The nanobody covers a largely helical face of a helix-turn-helix domain-containing protein from Alphaproteobacteria. Aromatic and aliphatic side chains line this surface, with a short loop and several charged residues alongside them. All three CDRs touch it, as does part of the framework.

Target sequence: MQSANDNIIEGDLLVGAKAIARFLGITQRQAYRLTTDRIIPSMKLGGTVAARRSSLVRWMSEAEAQAARAA

Starting nanobody: EVQLLESGGGLVQPGGSLRLSCAASGFTISDIYISWVRQAPGKGPEWVSGIAGPGGNTYYADSVKGRFTISRDNSKNTLYLQMNSLRAEDTAVYYCARLNDRDPRSGSFYRGQGTLVTVSS

The structures here are modeled, so every effect on binding is a prediction rather than a measurement. Residues are numbered sequentially along each chain, without an antibody numbering scheme. Each mutant is made from and compared with the incumbent, the best design so far, and only a change that improves on it is kept.

## D101T in CDR3

D101T is predicted to destabilize the complex. The aspartate lies against target I26 and makes a backbone hydrogen bond to target Q30. The threonine mutant has no reliable pose, so we can only suspect that a β-branched side chain suits this stretch of loop less well.

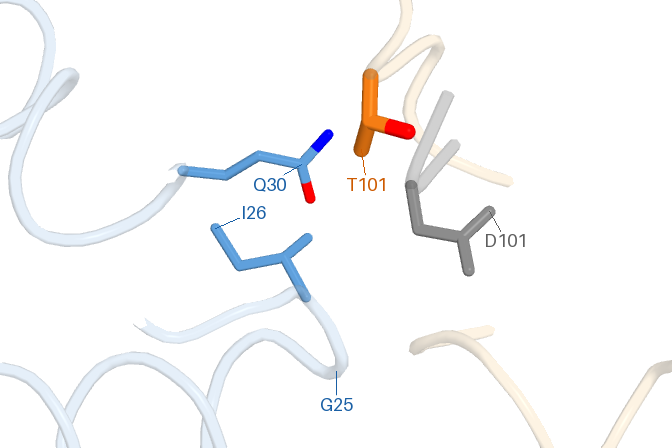
D101T near target G25, I26 and Q30, with the old side chain in gray, the new one in orange and target residues in blue. These views use one predicted model apiece and draw its polar contacts as dashes; the description keeps to bonds found in a majority of the models.

## F109G in CDR3

With F109G, computed binding goes down sharply. The phenylalanine covers M60, A63 and E64 on a target helix, and its backbone hydrogen-bonds to that of target A70. Glycine removes the side chain and adds flexibility, either of which could explain why the mutant cannot be placed confidently.

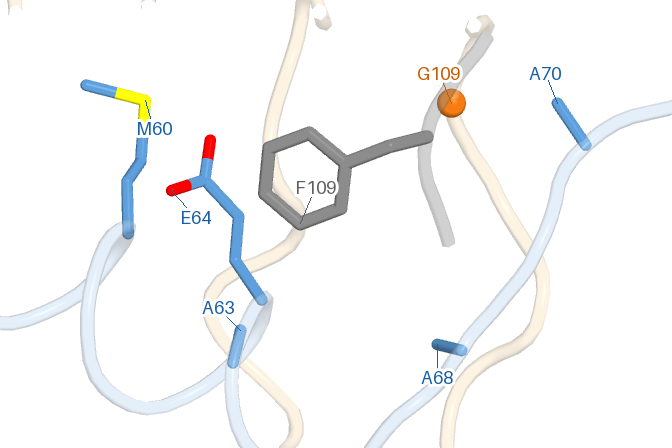
F109G laid onto the incumbent's pose, beside target M60, A63, E64 and A70.

## R98Y in CDR3

The calculation strongly disfavors R98Y. The arginine donates a hydrogen bond to the backbone of G25 in the target's loop. A rigid tyrosine probably cannot reproduce that reach and geometry, and no convincing pose emerges.

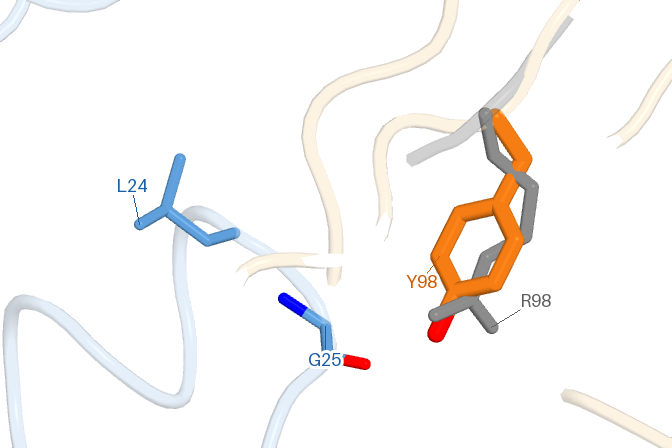
R98Y superimposed on the incumbent's pose, near target L24 and G25.

## R105Y in CDR3

R105Y is predicted to stabilize the complex, and this mutant becomes the incumbent. The arginine touches target L34 and forms a salt bridge with D37, but it also sits close to the target's positively charged R33. Tyrosine gives up the salt bridge and lies against target Q30, R33, L34 and I39. Broader packing and relief of the repulsion plausibly outweigh the lost ion pair.

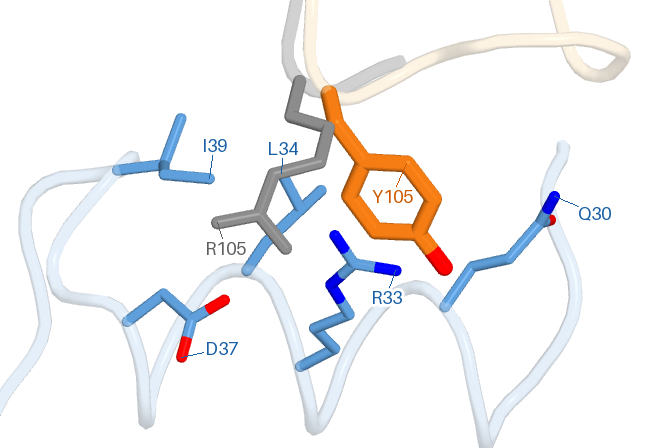
R105Y among target Q30, R33, L34, D37 and I39.

## I32R in CDR1

I32R is predicted to be very harmful. In the incumbent, the isoleucine rests on target G25, where the absence of a side chain allows a close approach. A long, charged arginine may be hard to accommodate there, though the mutant's pose is too uncertain to tell.

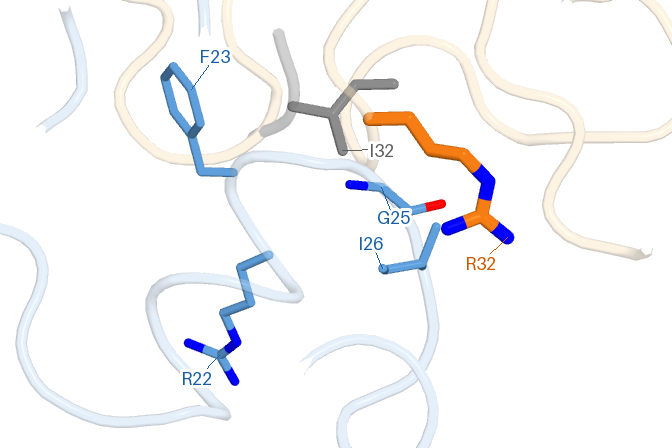
I32R beside target R22, F23, G25 and I26.

## L99V in CDR3

Computed binding drops steeply with L99V. The leucine reaches two hydrophobic target residues, L24 and W59. Valine is also nonpolar but yields no dependable pose, which suggests that leucine's length and shape matter.

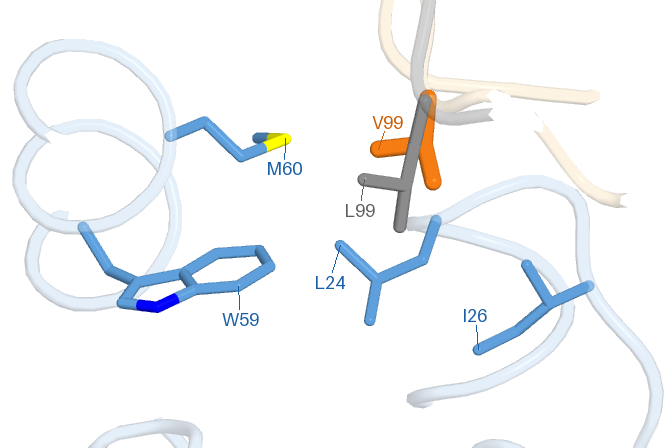
L99V with target L24, I26, W59 and M60.

## Y59T in CDR2

Y59T is predicted to destabilize the complex considerably. The binder's tyrosine leans on target V57, whereas threonine only grazes it. The shorter side chain probably leaves this hydrophobic spot on the helix poorly covered.

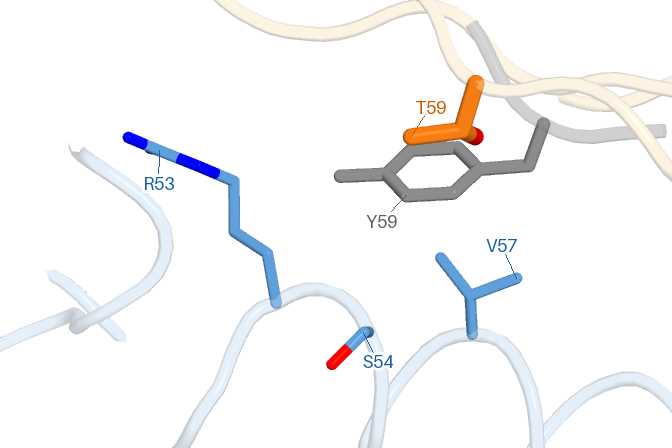
Y59T opposite target R53, S54 and V57.

## S108E in CDR3

S108E is disfavored by the calculation. Neither serine nor glutamate makes a persistent contact with the target. Elsewhere, binder D31 stops packing against target R22, but the contacts offer no clear explanation for the result.

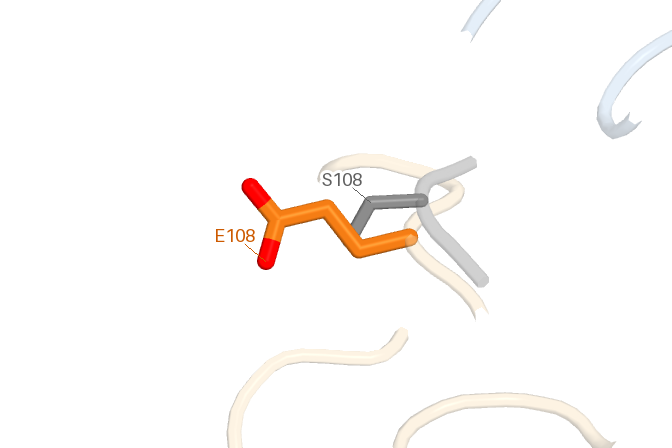
S108E, with no target residue close enough to be drawn.

## A52L in CDR2

The change A52L is predicted to be highly harmful. The alanine's methyl group sits against the ring of target F23. Leucine leaves the model without a trustworthy pose, perhaps because there is no room for three more carbons.

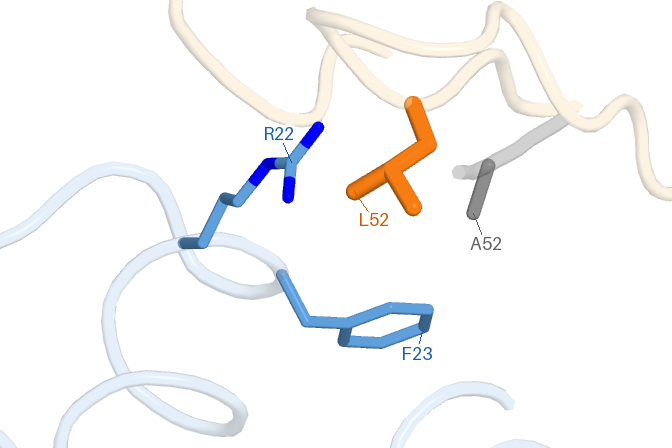
A52L next to target R22 and F23.

## G55T in CDR2

With G55T, computed binding falls a long way. The glycine has no lasting contact with the target and the mutant's placement is uncertain, so contacts do not explain the loss. One possibility is that CDR2 needs a backbone conformation that threonine adopts poorly.

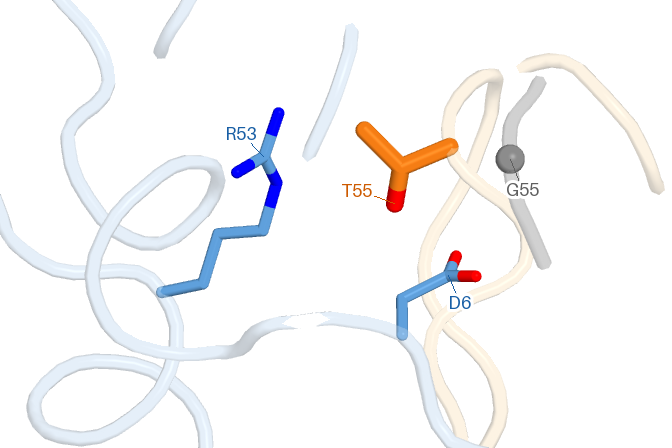
G55T laid onto the incumbent's pose, with target D6 and R53.

## G107W in CDR3

The calculation disfavors G107W. Glycine only brushes target A63 and A67, while tryptophan packs against both and reaches target W59. The pose also shifts: binder L99 picks up target I26 and M60, and binder D103 gains a backbone hydrogen bond to target Q30. In exchange, binder P104 leaves target I26 and Q30, and binder D31 no longer packs against target R22. The rearrangement may cost more than the added contacts return.

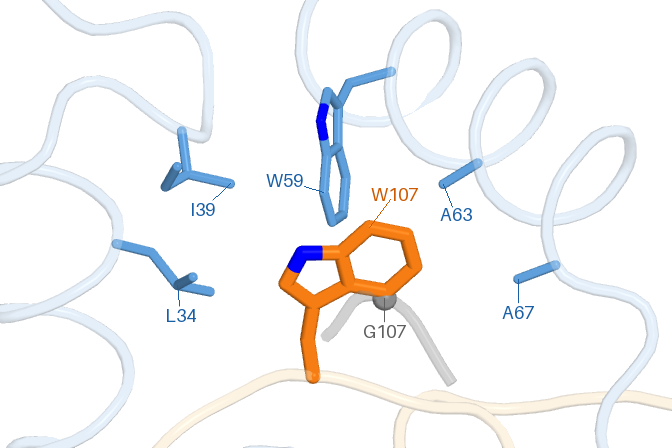
G107W among target L34, I39, W59, A63 and A67.

## D101Q in CDR3

D101Q is predicted to destabilize the complex severely. Glutamine keeps the backbone hydrogen bond to target Q30 but loses the aspartate's contact with target I26. Since threonine is also disfavored, the charge or compact shape of aspartate may help to organize this loop.

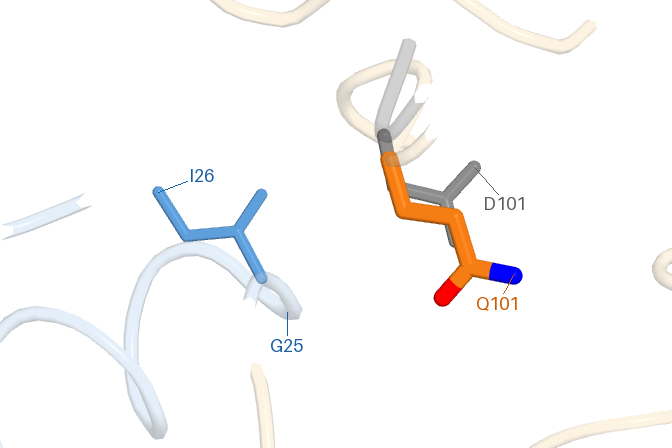
D101Q near target G25 and I26.

## F109V in CDR3

Computed binding goes up with F109V, which joins R105Y in the incumbent. Phenylalanine touches target M60, A63 and E64, and valine retains only E64. Other binder residues gain contacts, however: A97 with target E64, L99 with target M60, and R111 with target A68. A smaller side chain may let its neighbors settle against the helix while still providing the support that glycine lacks.

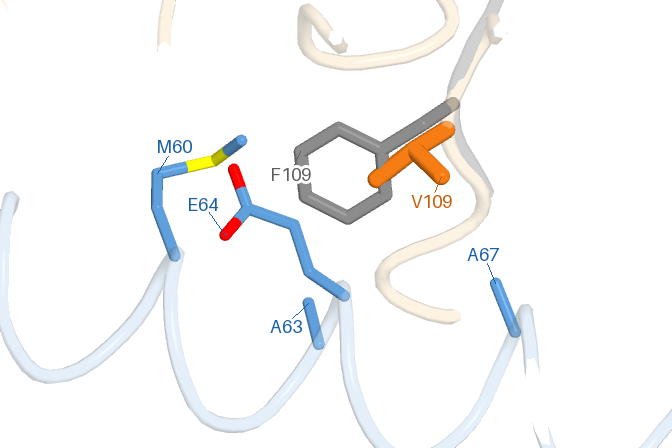
F109V beside target M60, A63, E64 and A67.

## Y33M in CDR1

Y33M is heavily disfavored by the calculation. The tyrosine spans target F23, V57 and M60, bridging two helices, and its backbone hydrogen-bonds to that of F23. Methionine gives no reliable pose; presumably a flexible chain is a poor substitute for the broad ring.

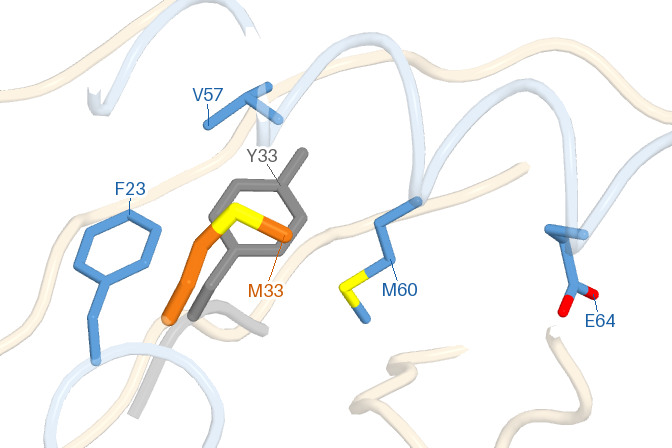
Y33M with target F23, V57, M60 and E64.

## Y105V in CDR3

Y105V sends computed binding sharply down. Valine keeps the tyrosine's hydrophobic partners, target L34 and I39, but loses Q30 and R33, and binder D31 also loses its packing against target R22. Valine is uncharged too, so tyrosine's advantage here probably depends on the reach of its ring as well as on any relief of repulsion.

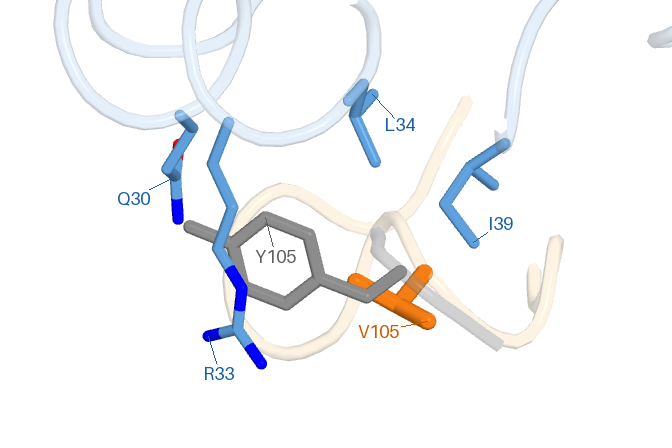
Y105V among target Q30, R33, L34 and I39.

## S35Y in CDR1

S35Y is predicted to do substantial harm. The serine hydrogen-bonds to target E64, which binder V37, A97 and V109 also surround. Tyrosine has a hydroxyl too, but likely carries it too far out for this crowded site, and the mutant finds no well-defined pose.

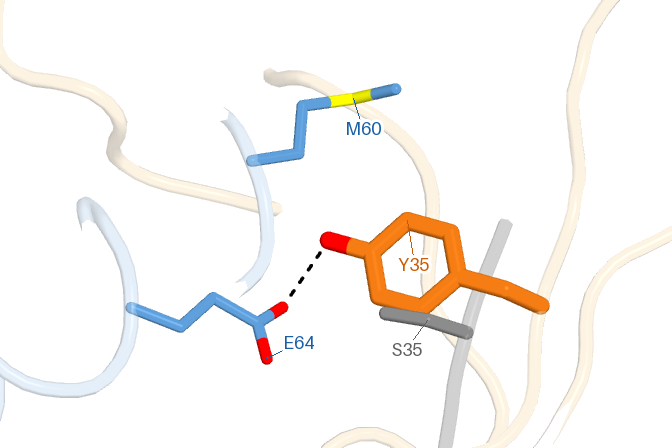
S35Y near target M60 and E64.

## A52G in CDR2

The calculation favors A52G, and the change is kept. Unlike alanine, glycine scarcely meets target F23. Binder D31 also stops packing against target R22, although their salt bridge remains. These contacts do not explain the gain, but together with the leucine result it suggests a tight spot where less bulk or more backbone freedom helps.

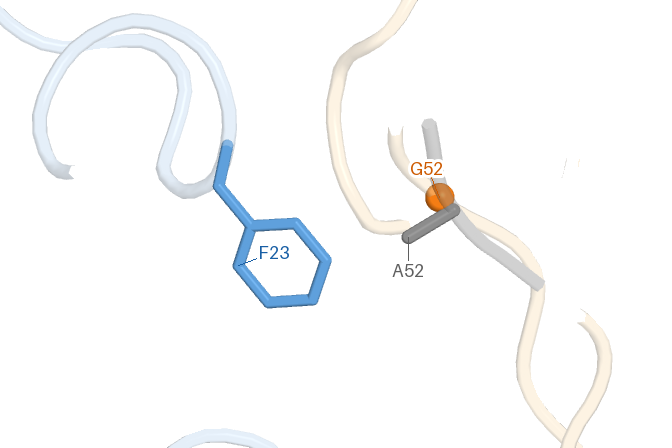
A52G next to target F23.

## The resulting design

The best design of the series carries A52G, R105Y and F109V, and it is predicted to bind far better than the starting nanobody, with a confidently modeled interface.

Final sequence: EVQLLESGGGLVQPGGSLRLSCAASGFTISDIYISWVRQAPGKGPEWVSGIGGPGGNTYYADSVKGRFTISRDNSKNTLYLQMNSLRAEDTAVYYCARLNDRDPYSGSVYRGQGTLVTVSS

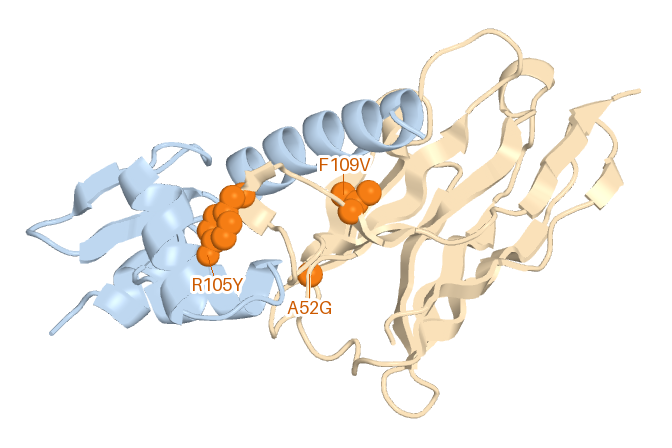
The whole final complex, with the target in pale blue, the binder in pale orange and the changes A52G, R105Y and F109V as orange spheres.

## What this target wants

The predictions favor well-fitted cover for the target's hydrophobic side chains. In the binder, that means aromatic Y33 across target F23, V57 and M60, a second ring at Y59 over target V57, and the full reach of L99 toward target L24, W59 and M60. At binder position 105, tyrosine spans target Q30, R33, L34 and I39, and it is preferred to either a positive charge or a short aliphatic group.

Around this packing, the calculation favors keeping binder R98 and I32 at target G25, the small hydroxyl of binder S35 at target E64, and aspartate at binder position 101 beside target Q30.

Elsewhere in the binder, the predictions lean toward small residues: glycine at 52, 55 and 107, serine rather than glutamate at 108, and valine at 109, where glycine goes too far. They argue against adding bulk at 35 or 52, putting arginine at 32, shortening the side chains at 59, 99 or 105, and gaining new contacts at the price of shifting the pose.